# Fitting a nanobody to a minor tail protein from Nocardioides marmoriginsengisoli

A surface made largely of strands and loops poses a mixed chemical problem. At this site on the minor tail protein of Nocardioides marmoriginsengisoli, glycines and serines lie near broad aromatic side chains and charges of both signs. A binder has to find partners for the polar groups it covers while fitting both the bare stretches and the bulky ones.

Target sequence: MGWDGNSSSDGYTPFTPVWTAAGGSPAIGSGGALSMRYNVQPGNLVTVDFYMLLGTTGLNIGTGTWTFTLPVPALNSPSSNIARGNIWFRDVSASLDYPTGFVILPTASTLNIRGLSGTGTSTLLGSTAPVVPAAGDWISGQFTYEAAA

Starting nanobody: DVQLVESGGGLVQPGGSLRLSCAASGRTVSSDTMGWFRQAPGKEREFVVALRRGHIMNNAVSLEGRFTISRDNAKNTVYLQINSLRPEDTAVYYCASSRRNTWEGVPSVEEYDYWGQGTLVTVSS

A model of the two together, with the target as the first chain:
């Protein structure tokens, strides 16, 4: 459980994803956030509200592509699955926004974020893309996918 | 008129647990950024844990995950669960609320517009 407390009336279930990178052991750092809230809607649709803020002390962004776990297994998890919705990355120190991200589902249990480097790019969010992420940078987004039966 | 009223402080033994409550009026805990801070004698007020736009903000690494925030939207109340209490956790604990609609910045005192009067937690030494 990514949060504790049993009395949410907002219709969401909290979930803390596991954050991995191609290399190293990512850690979010003090004062950061690595948080999903989700619900399951009619039609077996899972809507996820995702927020990530890179913290300070103890921050480790790993090397290479970032992968996050899903709260509910996705249906038909070939790498071509794309969730509906949008992901926004903000480079705070440069005051730049990268608003074109979307979620892909390479397995039934994981996601990557693609498209932050611009239209027509296949670059995945990670330690060098869309820029080198740093303390204070954040990601926010909402996406929907179909759950496994 | 905004009020935040903390309760549940008191004297506890080392290794014990305590749950603090913060009843809010004039603001809705489900739509605000809500946080817990503490101030030990002779120290600056420091961030403990927060809910920002429904997302849990990580504790400072030094707190070792012993502090957990939750909320009850029906009661318009947030809670702080403190586990494995230590003498250095002795402090006045403050509930705070922010009107800001932000994703940016690690939590800080400057982010919060409304504060409770605090509740004292004393951990025997």

Residues are numbered sequentially along each chain, with no antibody numbering scheme. All structures and binding outcomes here were computed, and none was measured in an experiment.

The nanobody began with its CDR2 loop against the target's strands around Ser35 and Tyr51, and its CDR3 loop reaching target Gly31, Tyr51, Arg90 and Trp138. A script chose the mutations in pairs, and each variant was compared with the best design so far.

1. His55Asp with Ile56Ala gave a much poorer predicted binder than the starting design. The nanobody's His55 had hydrogen-bonded to target Ser35 and Asp49 and rested against Arg37, Phe50 and Tyr51, while Ile56 only grazed the target. The variant could not be placed reliably. Aspartate would remove the ring and bring a negative charge near target Asp49, a plausible cause, though the alanine may have contributed.

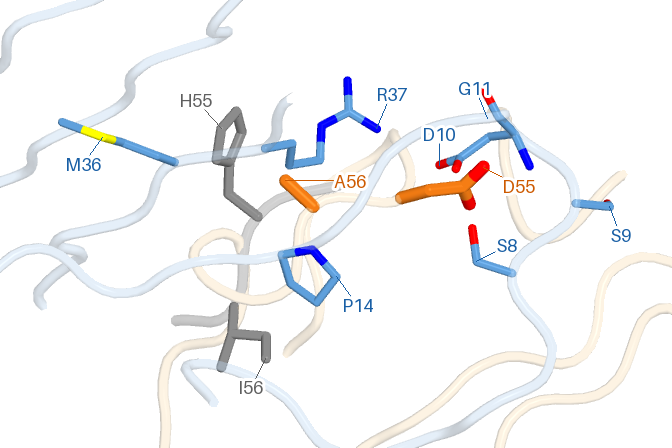
His55Asp and Ile56Ala overlaid on the earlier pose near target Asp10, Met36 and Arg37, with old side chains in gray, new ones in orange and target residues in blue. These views use one predicted model apiece and draw its polar contacts as dashes; the text follows the consensus of the predictions, so the two can differ.

2. Gly54Lys and Ile56Leu ranked far worse. Both CDR2 positions had made only glancing contact, Gly54 with target Arg37 and Ile56 with target Ala33 and Ser35, yet no dependable binding arrangement emerged. Lysine might be repelled by the arginine, but more generally, any side chain at 54 could crowd the loop or restrict a backbone shape that glycine allows.

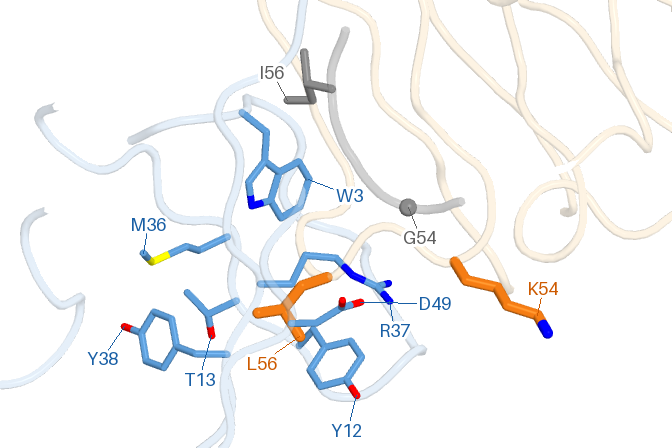
Gly54Lys and Ile56Leu on the earlier pose, near target Met36, Arg37 and Asp49.

3. Together, Arg52Asp and Ile56Lys were predicted to weaken binding greatly. Arg52 in CDR2 had lain against target Tyr51 and hydrogen-bonded to it, a dual role that a short aspartate would struggle to fill. The lysine also added charge at a lightly engaged hydrophobic position. With the variant's placement uncertain, either change could have been responsible.

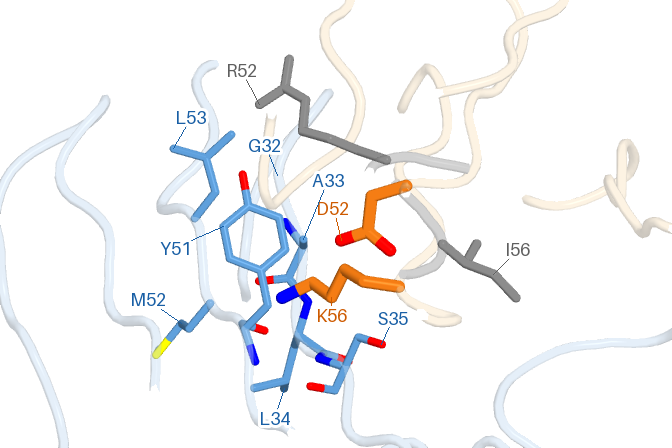
Arg52Asp and Ile56Lys superimposed on the earlier pose, with target Ala33, Ser35 and Tyr51.

4. The variant carrying His55Tyr and Glu104Pro was predicted to bind far worse. Glu104 in CDR3 had formed a salt bridge with target Arg90, hydrogen-bonded to Trp138 and leaned on Val92. Proline offers neither the charge nor a hydrogen-bonding side chain, and tyrosine may be too long to reproduce the histidine's bonds to target Ser35 and Asp49. The model found no convincing complex.

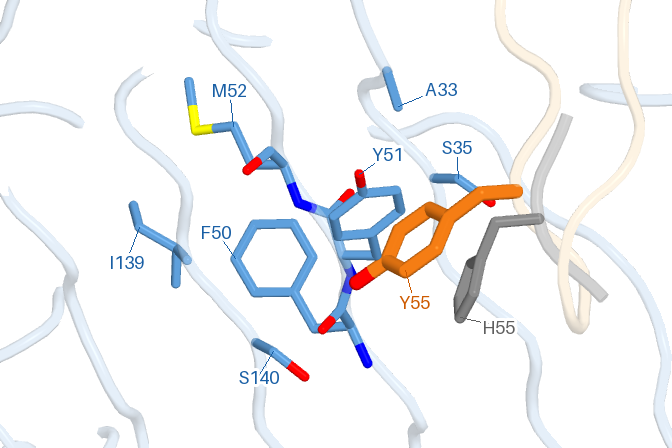
His55Tyr on the earlier pose, beside target Ser35, Phe50 and Tyr51.

5. Gly54Leu plus Glu104Asn also ranked much worse. Asparagine can form hydrogen bonds, but it is shorter than glutamate and neutral, so it cannot make the salt bridge to target Arg90. Leucine added bulk where the nanobody's glycine had just brushed target Arg37. Both are possible explanations, and the structure was too uncertain to separate them.

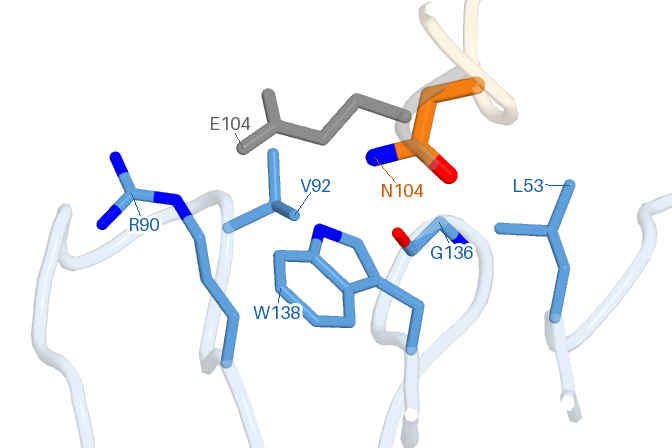
Glu104Asn overlaid on the earlier pose, near target Arg90, Val92 and Trp138.

6. Gly54Asp and Asn59Tyr made a far poorer predicted binder. An aspartate at 54 might be expected to complement target Arg37, but this variant settled into no trustworthy position. The nanobody's Asn59 had only skimmed target Ser30 and Gly31, so the old contacts explain little. The loop may have accommodated one or both larger side chains poorly.

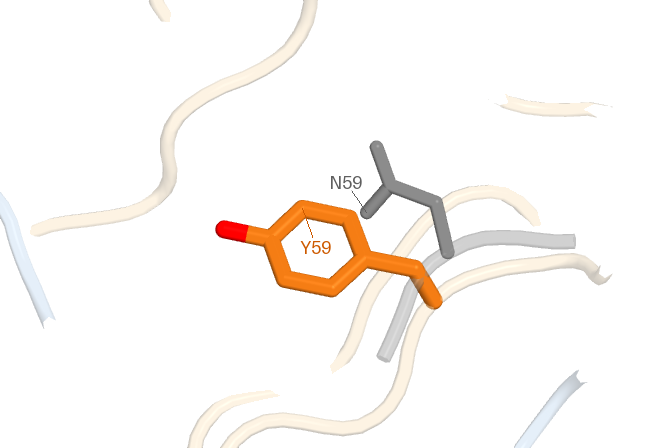
Asn59Tyr on the earlier pose, with no target residue close enough to be drawn.

7. Arg52Lys with Val106Lys was predicted to weaken binding sharply. Lys52 still lay against target Tyr51 but lacked arginine's hydrogen bond, and Lys106 in CDR3 made no lasting contact where valine had covered target Gly31. The nanobody shifted: its Met57 left target Ala33 and Tyr51, and its Glu104 lost the hydrogen bond to target Trp138. Keeping the positive charge at 52 was not enough in this pair, perhaps because arginine's flat, hydrogen-bonding tip also mattered.

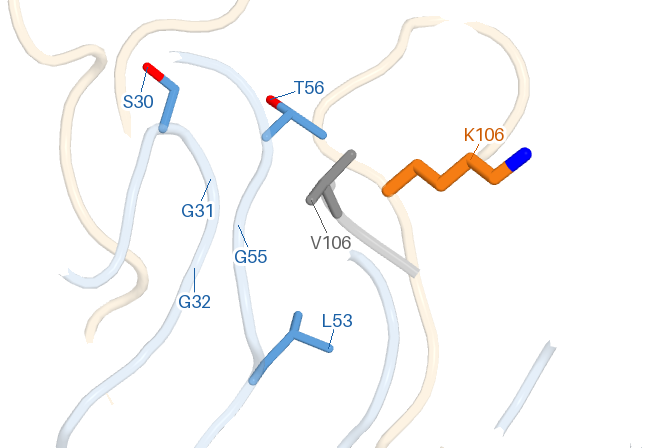
Val106Lys near target Ser30, Gly31 and Gly32.

8. Arg53Lys and Asn59Gly produced a better predicted binder, which became the best design so far. Like the residues they replaced, Lys53 only grazed target Arg37, and Gly59 target Ser30 and Gly31. The differences lay elsewhere. Nanobody Phe47, Leu63 and Asn73 gained contact with target Gly31, Ser30 and Ser9, respectively, while Met57 lost touch with target Tyr51. Glycine may have let CDR2 settle more comfortably, but its effect could not be separated from the lysine's. Both mutations were carried forward.

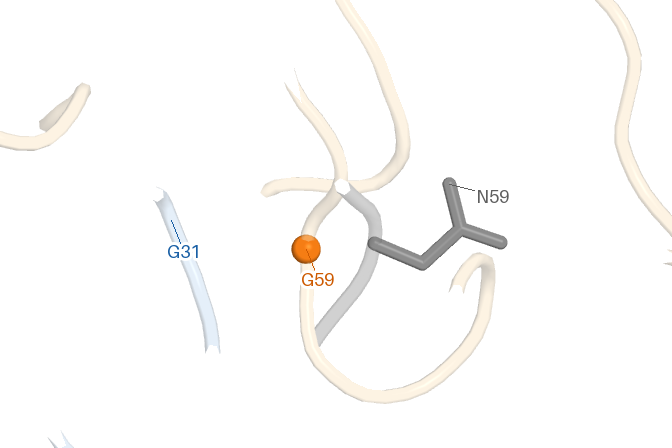
Asn59Gly beside target Gly31.

9. Trp103Gln and Glu104Leu ranked far below the new best design. Trp103 in CDR3 had nestled against target Tyr51, Trp138 and Ser140, with a hydrogen bond to Ser140 and a backbone hydrogen bond to Tyr51. Glutamine cannot supply that broad aromatic surface, and leucine cannot pair with target Arg90. No reliable complex was predicted, plausibly because two neighboring anchors were altered at once.

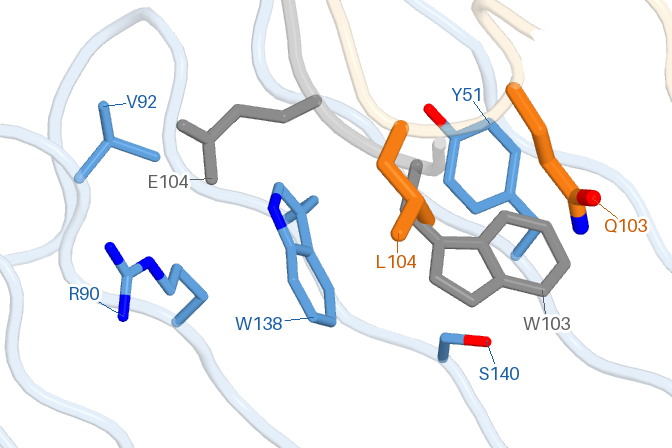
Trp103Gln and Glu104Leu with target Tyr51, Arg90, Val92, Trp138 and Ser140.

10. With Glu104Tyr and Pro107Tyr, the nanobody was predicted to bind much worse. The first mutation removed the charge facing target Arg90, and the second replaced a compact, rigid residue that had rested on target Gly31. How the variant would sit remained unclear. Aromatic rings can add contact area, but here they probably failed to make up for the lost charge or loop shape.

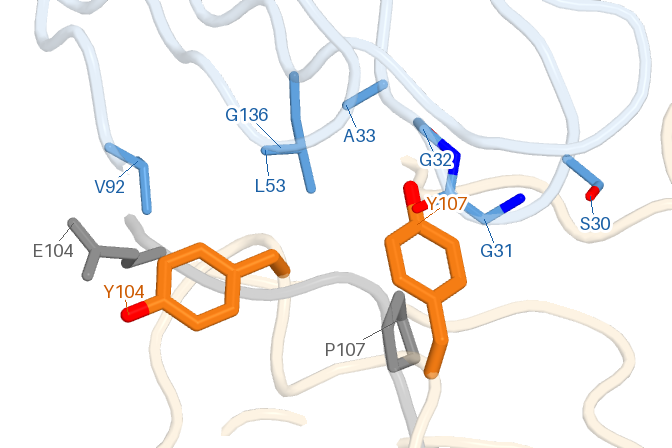
Glu104Tyr and Pro107Tyr laid over the earlier pose, near target Gly31, Leu53 and Val92.

11. Gly105Ser paired with Pro107Ala gave a much poorer predicted binder. These CDR3 residues had modest contacts, Gly105 brushing target Leu53 and Pro107 meeting target Gly31, yet the variant had no well-defined position. Glycine permits unusual backbone angles and proline restricts them, so the pair may have shaped the loop that presented the nanobody's Trp103 and Glu104.

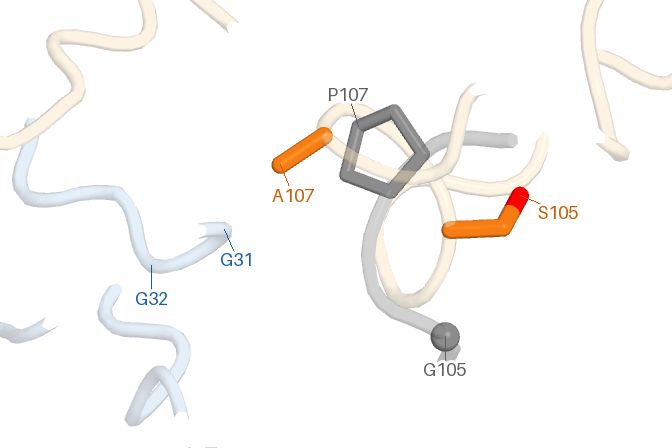
Gly105Ser and Pro107Ala near target Gly31 and Gly32.

12. Gly59Phe and Glu104Gln were predicted to weaken binding severely. Glutamine keeps glutamate's length and some of its hydrogen bonding, but not the charge that had paired with target Arg90. The modelled complex was unreliable. This was not a clean test of charge, because phenylalanine also put a large ring at a CDR2 position bordering target Ser30 and Gly31.

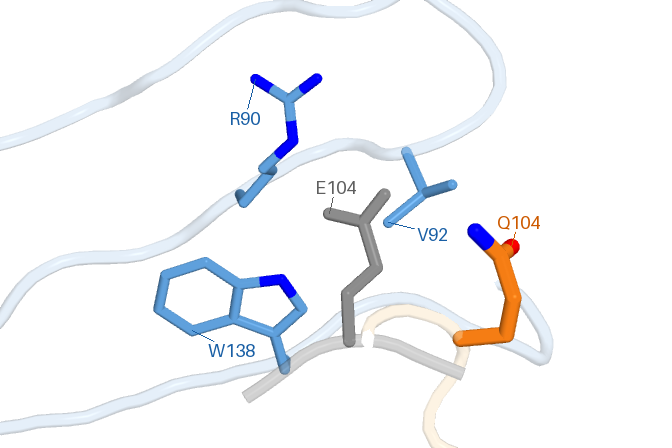
Glu104Gln on the earlier pose, with target Arg90, Val92 and Trp138.

13. Gly59Ser with Glu104Asn ranked far worse and could not be placed with any certainty. Serine was a small change beside target Ser30 and Gly31, which points toward the loss of the nanobody glutamate's bonds to target Arg90 and Trp138. Still, even a small side chain removes some of glycine's backbone freedom.

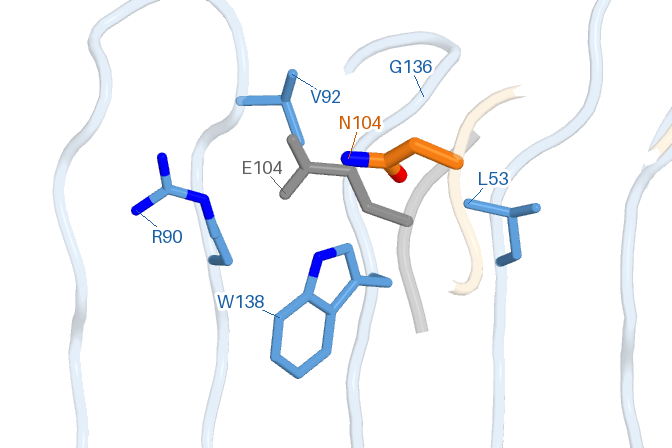
Glu104Asn superimposed on the earlier pose, among target Leu53, Arg90, Val92 and Trp138.

14. Glu104Asn and Val106Ala were likewise predicted to bind far worse. Alanine offered less surface to target Gly31 than valine had, and asparagine again lacked the charge for target Arg90. No credible arrangement emerged. Glu104Asn had now fared badly with three different partners, strengthening the inference that the glutamate mattered, although it was never changed alone.

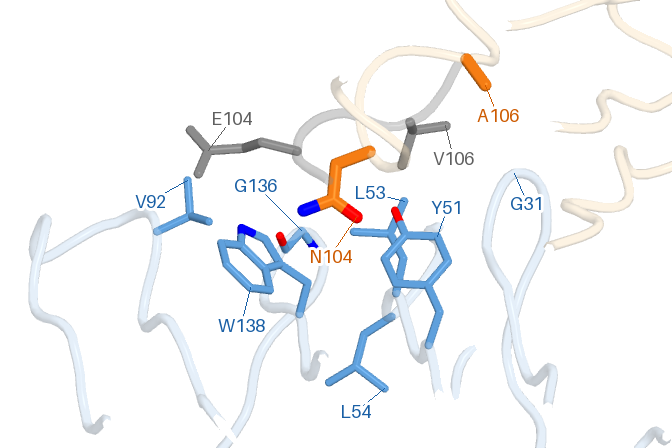
Glu104Asn and Val106Ala on the earlier pose, near target Gly31, Val92 and Trp138.

15. Ile56Val and Asn58Gln were predicted to strengthen binding, and both were kept in the best design so far. Val56 stayed in light contact with target Gly32, Ala33 and Ser35. Gln58 retained the asparagine's backbone-to-backbone hydrogen bonds with target Gly31 and Gly32. Nearby, nanobody Gly59 gained a backbone bond to target Gly31, Met57 regained target Tyr51 and Val61 reached target Gly29, while Phe47 and Leu63 lost their contacts. The gain may have come from a better-seated CDR2 backbone, though neither mutation could be credited alone.

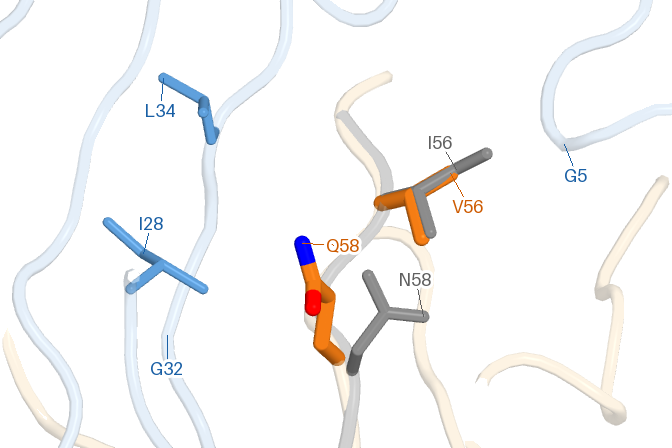
Ile56Val and Asn58Gln near target Ile28, Gly32 and Leu34.

16. Met57Tyr with Gly59Glu ranked much worse than that design. The nanobody's flexible Met57 had fitted against target Ala33 and Tyr51, and Gly59 had bonded through its backbone to target Gly31. A rigid ring and a charged side chain may have disturbed this close fit, but the prediction was too uncertain to show how.

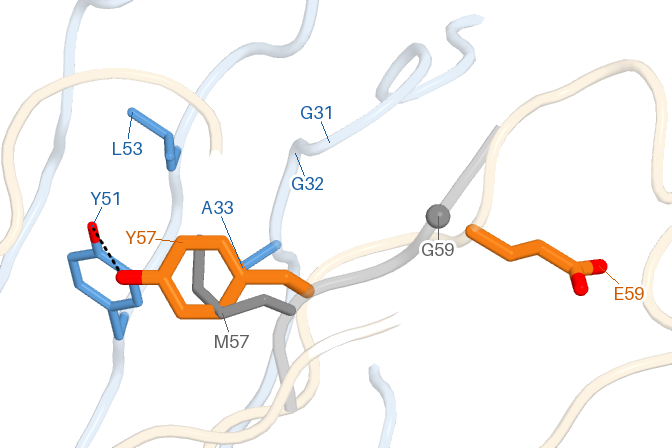
Met57Tyr and Gly59Glu with target Gly31, Ala33 and Tyr51.

17. Gly54Asp and Gly59Thr yielded a far poorer predicted binder. Asp54 did form a salt bridge with target Arg37, but it also came close to the like-charged target Asp10. Thr59 lost glycine's backbone bond to target Gly31. The nanobody moved, losing close side-chain contact between its Arg52 and target Tyr51, its His55 and target Met36, and its Val61 and target Gly29. The new salt bridge apparently could not offset the disturbed fit.

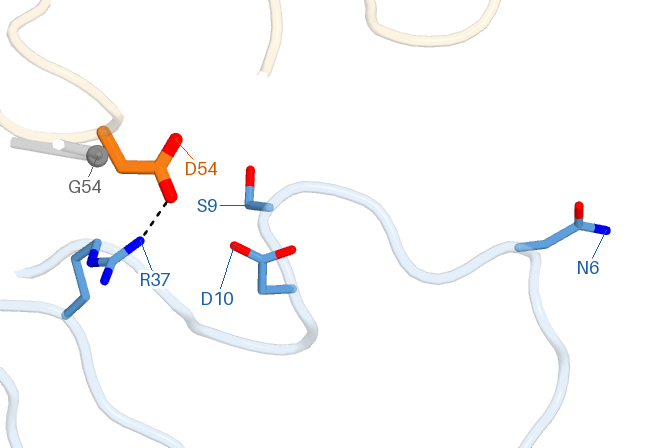
Gly54Asp near target Ser9, Asp10 and Arg37.

18. Arg52Tyr and Pro107Ser were predicted to bind much worse, with no dependable placement. Tyrosine could in principle stack against target Tyr51, but it has neither arginine's charge nor its hydrogen-bonding geometry. Serine replaced the rigid ring that had rested on target Gly31. Either loss could have contributed.

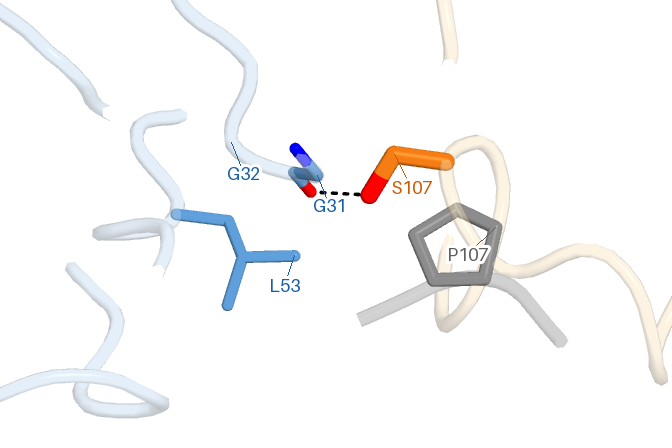
Pro107Ser near target Gly31, Gly32 and Leu53.

The best design overall was variant 15, carrying Arg53Lys, Ile56Val, Asn58Gln and Asn59Gly. It ranked far better than the starting nanobody, and its interface was predicted with confidence.

Final sequence: DVQLVESGGGLVQPGGSLRLSCAASGRTVSSDTMGWFRQAPGKEREFVVALRKGHVMQGAVSLEGRFTISRDNAKNTVYLQINSLRPEDTAVYYCASSRRNTWEGVPSVEEYDYWGQGTLVTVSS

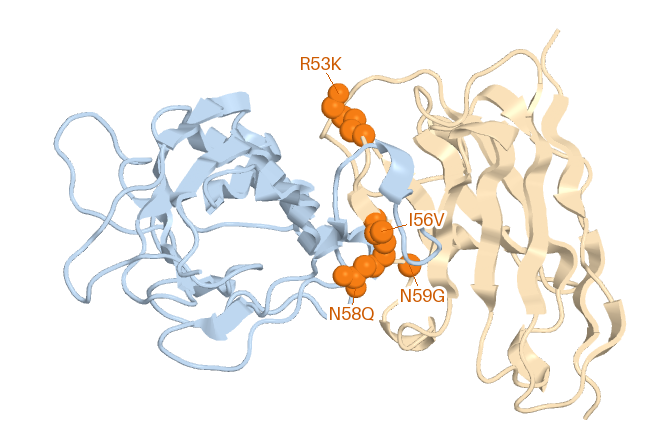
The whole final complex, with the target in pale blue, the nanobody in pale orange and the side chains that differ from the start as orange spheres.

The predictions favored keeping the nanobody's main anchors. These were Arg52 for its length and hydrogen bond at target Tyr51, His55 as a compact polar ring by target Ser35 and Asp49, Trp103 as a broad aromatic against target Tyr51, Trp138 and Ser140, and Glu104 as a negative charge reaching target Arg90. Nanobody Met57 supplied flexible hydrophobic contact with target Ala33 and Tyr51. In the framework, Arg71 paired with target Asp10, though it was never mutated.

Along target Gly29 to Gly32, the models favored close backbone contact from nanobody Gln58, Gly59 and Val61, with compact nonpolar Val106 and Pro107 covering target Gly31. The improvements came from modest CDR2 changes at positions whose side chains did little direct binding, including lysine at 53 and valine at 56.

The predictions argued against replacing the anchors, even with similar residues, against adding side chains at nanobody Gly54, Gly59 or Gly105, and against giving up Pro107. Because every mutation came with a partner, these preferences are inferences, best supported where several different pairs agreed, as at positions 54 and 104.